# Mutations in a nanobody directed at the enamine deaminase RidA from Bacilli

Target, RidA: MAIYQNSIIVNRPLLLISGQTPQIEESIPDLIEDQLDIVIAKIDAILTENNAEISNIAKMNIYITDREYLYAVRSKLSNYLKDTKPAMTLVVVSSLIDPLFKVEMDAAVSL

Starting nanobody (both chains are numbered sequentially): QVQLQESGGGLVQAGGSLRLSCAASGNIYGTVVMGWYRQAPGKEREFVAAIFWRGRTNYADSVKGRFTISRDNAKNTVYLQMNSLKPEDTAVYYCASLVTKYWGQGTQVTVSS

Co-folded model of the target and the binder:
Amino acid sequence: MAIYQNSIIVNRPLLLISGQTPQIEESIPDLIEDQLDIVIAKIDAILTENNAEISNIAKMNIYITDREYLYAVRSKLSNYLKDTKPAMTLVVVSSLIDPLFKVEMDAAVSL
Amino acid sequence: QVQLQESGGGLVQAGGSLRLSCAASGNIYGTVVMGWYRQAPGKEREFVAAIFWRGRTNYADSVKGRFTISRDNAKNTVYLQMNSLKPEDTAVYYCASLVTKYWGQGTQVTVSS
């Protein structure tokens, strides 16, 4: 089941969320599922700080370092987004800024 | 948002044990990484232990082998089992949501010699 749509028109202010890394304090967990939990929780915290809802997410960009993480990403995002279908880019990159990062995400939110 | 309620602190003799509890309520995304920090009088707050939703743990060197952090995800509760307590473990212990940087009010642990 698709978790994105091809396009979204936004005619309201945008909250632009910088790339959220899977690091918490000085720790980077090994498992992709733990890294996804951190990244998603950081995005959710930023929504809360700005009085925005998950349904306001208009675009997400997801960067992973191995295609074997695709199922985990889609599963976690489907559970988080529920009925919300942002525009989405999901790509496999050769590296993130720390070689221990398996996933990073950024987002744009329609306020 | 996430709300955190600590319990289980108290006075214990050196060598004794205590178990701290932290009940979390509210937004479950705020609980994916939970932990304990402590602050002794006149000192900065320091990391004690953390636990991820899936059970991975991390400990400060000063407590490794003596303290065990655990969680019950059905109850959204985190525990800190503190064994072989020393007077230098005396502090206010704070439960924390590490992602959202929310803190409980703290519970006092006093270890007498």
């Amino acid at each position: 089941m698709a978790i994105y749509q091809n396009s979204i028109i936004v005619n309201r202010p945008l909250l632009l969320i910088s790339g959220q890394t899977p690091q918490i304090e000085e720790s980077i967990p090994d498992l992709i599922e733990d890294q996804l939990d951190i990244v998603i929780a950081k995005i959710d915290a930023i929504l809360t700080e700005n009085n925005a809802e998950i349904s306001n997410i208009a675009k997400m960009n997801i960067y992973i370092t191995d295609r074997e993480y695709l199922y985990a990403v889609r599963s976690k995002l489907s559970n988080y987004l529920k009925d919300t279908k942002p525009a989405m880019t999901l790509v496999v990159v050769s590296s993130l800024i720390d070689p221990l990062f398996k996933v990073e995400m950024d987002a744009a939110v329609s306020l | 948002q996430v709300q955190l309620q600590e319990s289980g602190g108290g006075l214990v003799q050196a060598g004794g044990s205590l178990r701290l509890s932290c009940a979390a309520s509210g937004n479950i995304y705020g609980t994916v990484v939970m932990g304990w920090y402590r602050q002794a009088p006149g000192k900065e707050r320091e990391f004690v232990a953390a636990i991820f939703w899936r059970g991975r743990t991390n400990y400060a060197d000063s407590v490794k082998g003596r303290f065990t952090i655990s969680r019950d995800n059905a109850k959204n509760t985190v525990y800190l089992q503190m064994n072989s307590l020393k007077p230098e473990d005396t502090a206010v212990y704070y439960c924390a949501s590490l992602v959202t940087k929310y803190w409980g009010q703290g519970t006092q642990v006093t270890v007498s010699s």

All structures and effects on binding described here are computed predictions, and none is a measurement.

Mutant 1. The predicted binding outcome for R54H, with the starting design as the current lead, is a loss. In CDR2, R54 lies against the target's acidic E33 and D34, whereas histidine forms hydrogen bonds to target D37 and K76. Nearby, binder R56 loses its hold on target S27 and P29. The new bonds apparently do not compensate for the contacts given up.

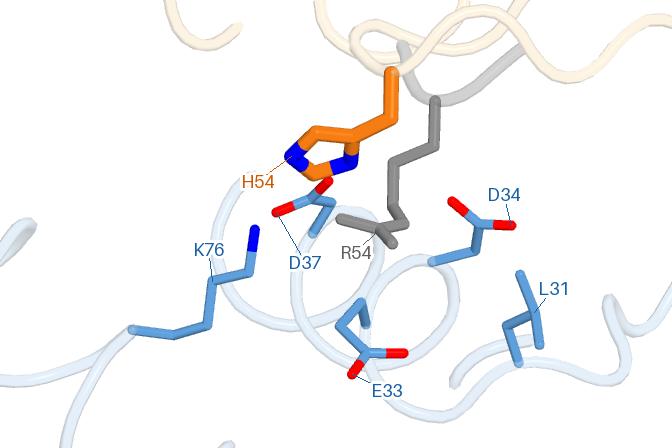
R54H beside target E33, D34, D37 and K76, with the old side chain in gray, the new one in orange and target residues in blue. Here and below, any dashes link polar atoms that lie close in one sampled model; some don't hold up in repeat predictions, and the text doesn't count them.

Mutant 2. Per the model, binding after Y29N, V33I, N58I and V99F moves downward relative to the current lead. The larger side chains at 33, 58 and 99 extend their contacts around target I24, I38 and A41. In CDR1, however, Y29 covers target A41, D44 and Y80, while asparagine only grazes the surface. The pose shifts, binder Y37 and F47 reach target E25, and binder N27 loses its hydrogen bond to target D44. Removal of the ring may be the main cost, although it is not tested alone.

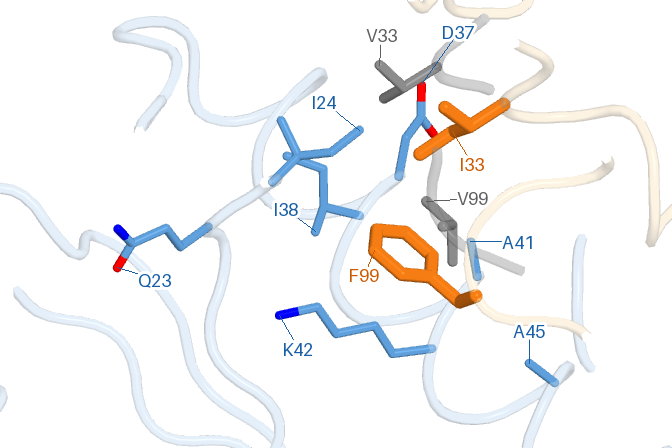
V99F and V33I near target I24, I38, A41 and K42.

Mutant 3. The R54Y, V99I form of the binder is predicted to grip the target less tightly than the current lead. Y54 keeps contact with target D34 but exchanges E33 for P29, and I99 in CDR3 meets the same target residues as valine: I24, A41 and K42. Binder V33 leaves target I38, F52 leaves D34 while gaining I24, and R56 loses its bond to S27. A bulky ring at 54 may unsettle its neighbors, but the two mutations cannot be separated here.

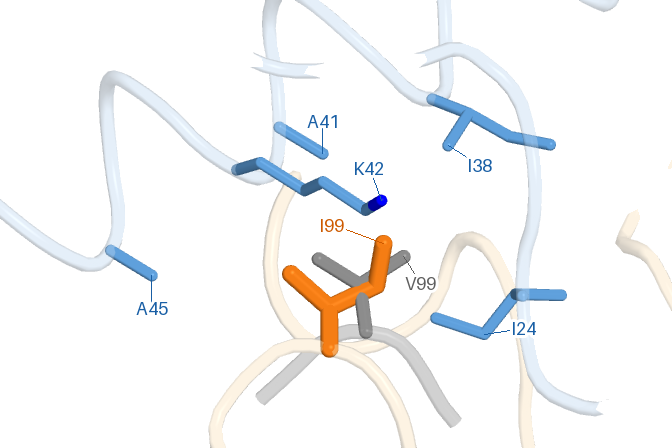
V99I near target I24, A41 and K42.

Mutant 4. In the N27R, Y29F, V32G, T100P variant, predicted recognition of the target is far poorer than in the current lead. No reliable complex emerges, so only the old contacts are informative. Binder N27 hydrogen-bonds to target D44, Y29 rests beside it, V32 covers target D37 and A41, and T100 brushes A45. Glycine removes a contacting side chain and proline constrains the backbone, but neither can be singled out.

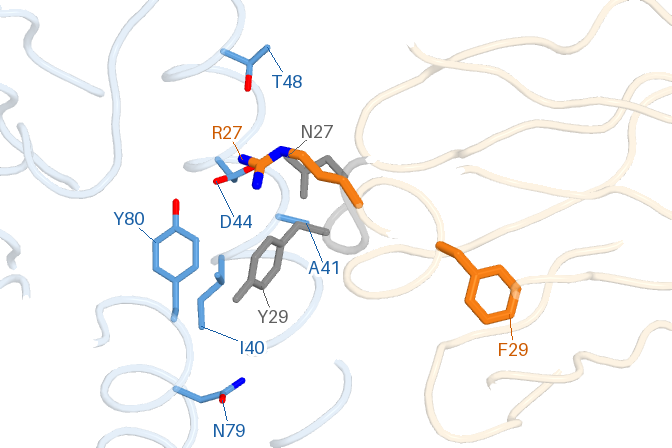
Y29F and N27R near target A41, D44 and Y80, with the mutant superimposed on the earlier pose.

Mutant 5. With Y29F, V33L, R54K and N58Y in place, binding is expected to be much weaker than for the current lead. The model cannot place this binder with confidence. The mutations are mostly conservative, yet they remove the Y29 hydroxyl, reshape the side chain facing target I24 and I38, and alter CDR2 near target D34 and S27. The responsible change is unresolved.

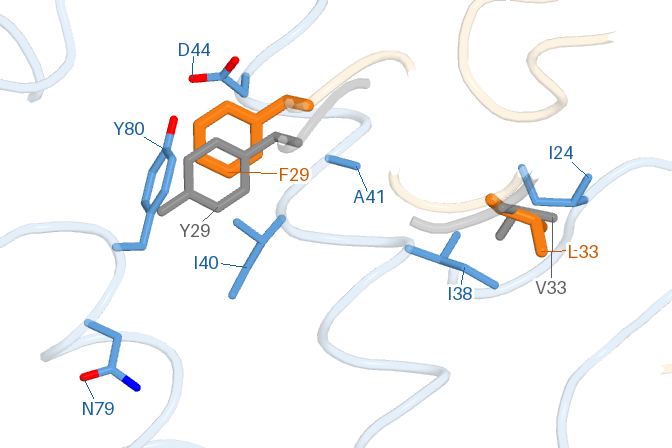
Y29F and V33L near target I24, I38, D44 and Y80.

Mutant 6. Comparing N27D, Y29F, V33D and F52E with the current lead, the predicted advantage lies heavily with the lead. The mutant has no dependable docked structure. Acidic groups replace N27 beside target D44, V33 against target I24 and I38, and F52 against target P29, D34 and I38. Charge repulsion and the burial of charge on nonpolar surface are both plausible causes.

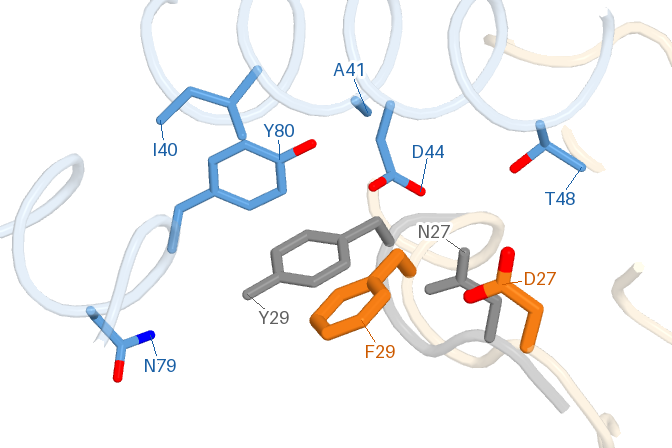
Y29F and N27D near target D44 and Y80, with the mutant superimposed on the earlier pose.

Mutant 7. The computed binding outcome for V99Q, against the current lead, is a large loss. Glutamine still reaches target I24 and A41 but not K42, and the contacts of binder V33 with target I38 and of R56 with S27 are lost. This single mutation suggests that the largely nonpolar site suits a branched hydrocarbon much better than a flexible amide.

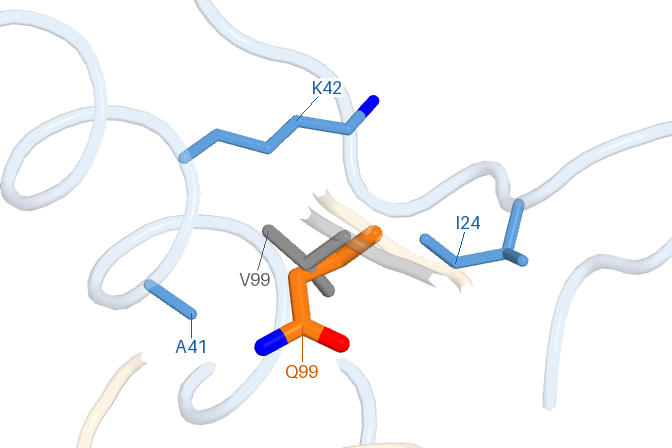
V99Q near target I24, A41 and K42.

Mutant 8. Per the model, binding after V32T and L98D falls sharply relative to the current lead. The binding mode becomes uncertain. Threonine adds a hydroxyl where V32 meets target D37 and A41, and aspartate replaces the CDR3 leucine that lies on target I24, near the acidic E25. The aspartate is the harsher chemical change, though its effect is not isolated.

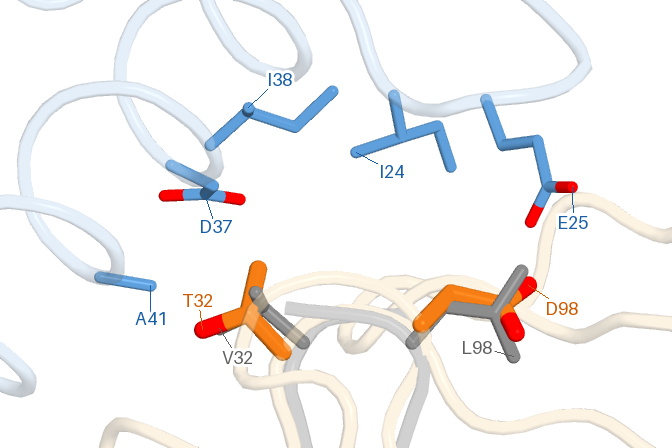
V32T and L98D near target I24, E25, D37 and A41.

Mutant 9. The R54S form of the binder is predicted to grip the target more tightly than the current lead. Where arginine leans on target E33 and D34, serine makes a hydrogen bond to D34. Binder R56 loses target S27 and P29, as in mutant 1, so that loss alone does not decide the outcome. A small hydroxyl side chain seems to fit here better than a larger one. R54S is carried forward.

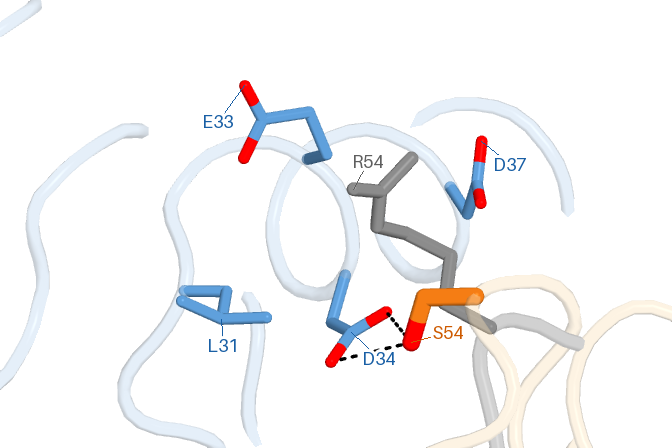
R54S near target E33, D34 and D37.

Mutant 10. In the R56Y, L98I variant, modelled recognition of the target is poorer than in the current lead. Both arginine and tyrosine at 56 make only glancing contact, and isoleucine at 98 touches target I24 as leucine does. Binder V33 loses target I38, but the contacts otherwise offer little explanation.

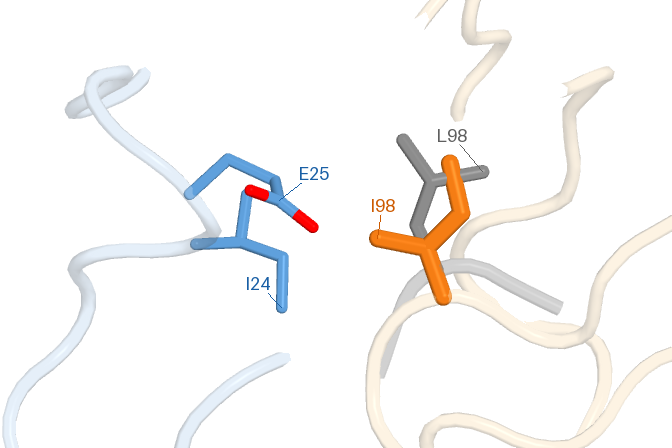
L98I near target I24 and E25.

Mutant 11. With Y29R and F52Y in place, binding is expected to be stronger than for the current lead. R29 gives up target Y80 but forms a salt bridge with D44, while binder N27 loses its bond to that residue. Y52 keeps the ring's contacts with target P29 and D34 and adds I38, and binder R56 now meets target L31. Either the charge pairing or the broader ring contact could account for the gain. Both mutations are carried forward.

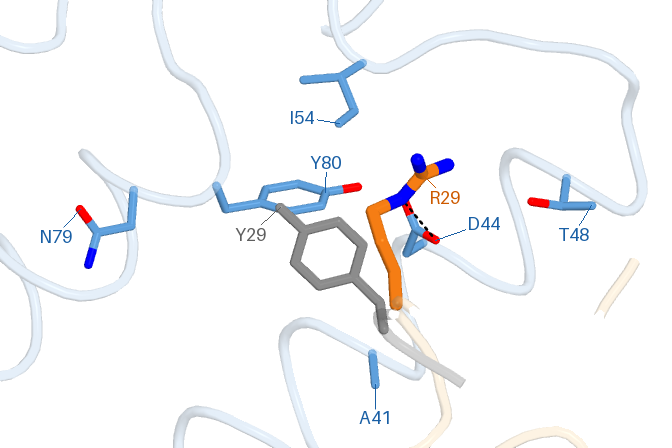
Y29R near target D44 and Y80.

Mutant 12. Comparing N27D, S54A, R56K and L98S with the current lead, the computed advantage goes to the lead by a wide margin. No trustworthy pose is obtained. Alanine cannot make the S54 hydrogen bond to target D34, serine removes most of the nonpolar bulk facing target I24, and D27 brings a like charge near target D44. Any of these, or the change to the arginine on target L31, could contribute.

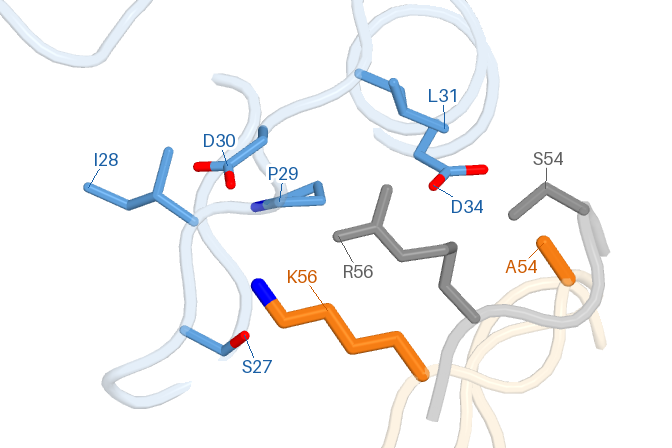
R56K and S54A near target P29, L31 and D34.

Mutant 13. The predicted binding outcome for N27S, V32I, L98K and V99F, against the current lead, is a large loss. The binder's placement is unresolved. In the lead, N27 is marginal, V32 touches target D37, and L98 and V99 both lie against target I24. A charge beside a bulky ring may disrupt this CDR3 pair, but the individual effects are unknown.

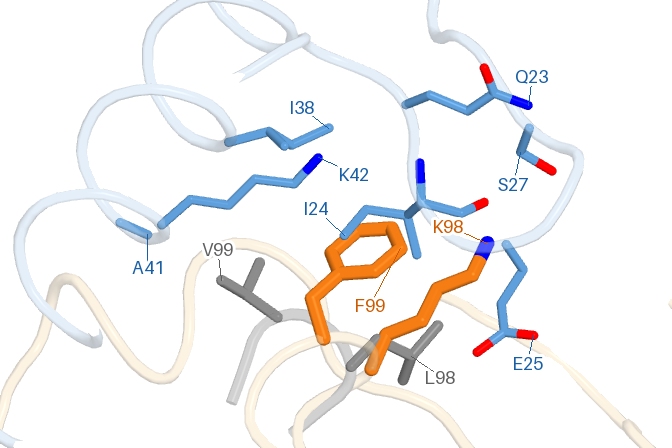
V99F and L98K near target I24, A41 and K42, with the mutant superimposed on the earlier pose.

Mutant 14. Per the model, binding after R29Y, R56G, N58E and V99I moves upward relative to the current lead. The restored Y29 trades the salt bridge for broad contact with target I40, A41, D44 and Y80, and binder N27 regains its hydrogen bond to D44. I99 exchanges target I24 for I38 while keeping A41 and K42. G56 gives up target L31, and E58, like asparagine, only skims target S27. The return of Y29 suggests that F52Y may have driven the gain in mutant 11, though neither mutant isolates it. All four mutations are carried forward.

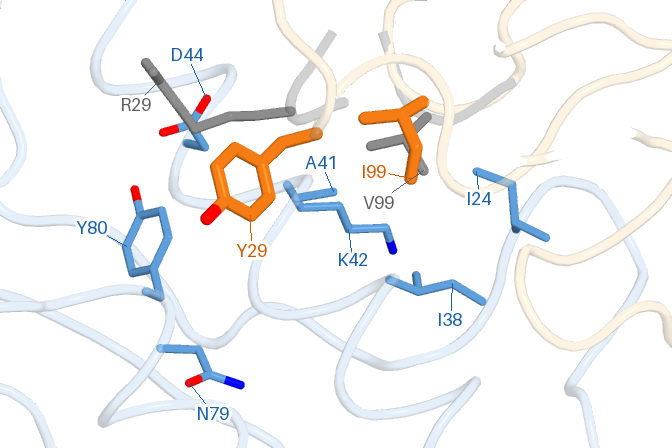
R29Y and V99I near target I38, A41, K42, D44 and Y80.

Mutant 15. The N27L, L98I form of the binder is predicted to grip the target less tightly than the current lead. Leucine at 27 cannot hydrogen-bond to target D44 and makes no lasting contact. I98 keeps target I24 but loses E25, although binder I99 gains I24. L98I also appears in mutant 10, which hints that leucine's shape is preferred, but it is never tested alone.

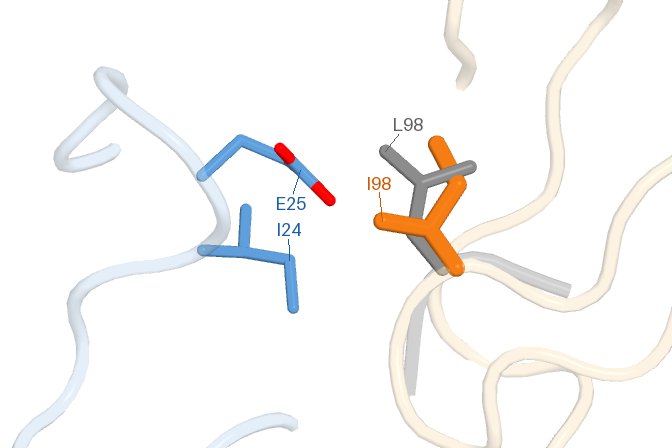
L98I near target I24 and E25.

Mutant 16. In the S54R, E58H variant, predicted recognition of the target is far poorer than in the current lead. R54 replaces the serine's hydrogen bond with salt bridges to target D34 and D37, but also approaches the positively charged target K76. H58 settles against target S27, binder V33 gains target I24, and binder Y37 bonds to target E25. These added contacts bring no net benefit. In keeping with mutant 9, arginine may be too large at 54 or be repelled by K76, though E58H could share the cost.

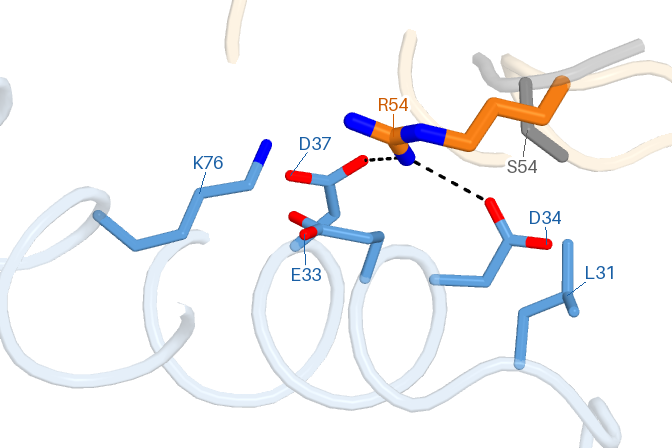
S54R near target E33, D34, D37 and K76.

The best design overall is mutant 14, which differs from the start by F52Y, R54S, R56G, N58E and V99I. Its predicted binding is much stronger than that of the start, and its interface is modelled with confidence.

Final nanobody: QVQLQESGGGLVQAGGSLRLSCAASGNIYGTVVMGWYRQAPGKEREFVAAIYWSGGTEYADSVKGRFTISRDNAKNTVYLQMNSLKPEDTAVYYCASLITKYWGQGTQVTVSS

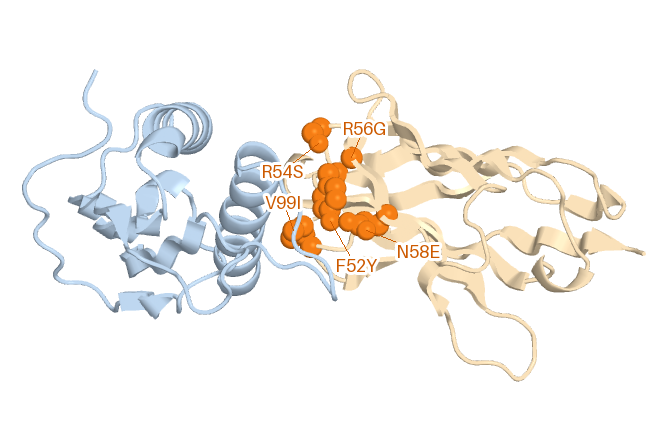
The final complex, with the target in pale blue, the binder in pale orange and side chains that differ from the start as orange spheres.

The predictions favor a binder that covers the target helix running from D34 to D44, and the loop around I24, with nonpolar side chains flanked by neutral hydrogen-bonding groups. In CDR1, they favor tyrosine at 29 against target I40, A41, D44 and Y80, asparagine at 27 bonded to D44, and valines at 32 and 33 against D37 and I38. Arginine at 29 is also tolerated. In CDR2, they favor an aromatic ring at 52, tyrosine in the best design, over target P29, D34 and I38, and a small serine at 54 bonded to D34. Positions 56 and 58 contribute little direct contact. In CDR3, they favor leucine at 98 against target I24 and E25, and isoleucine or valine at 99 against A41 and K42.

Single mutations argue against glutamine at 99 and against arginine or histidine at 54. Combined mutations argue, less directly, against charged or polar residues at 33 and 98, acidic residues at 27 and 52, and phenylalanine at 29 or 99. Additional contacts or salt bridges do not by themselves improve predicted binding to this target.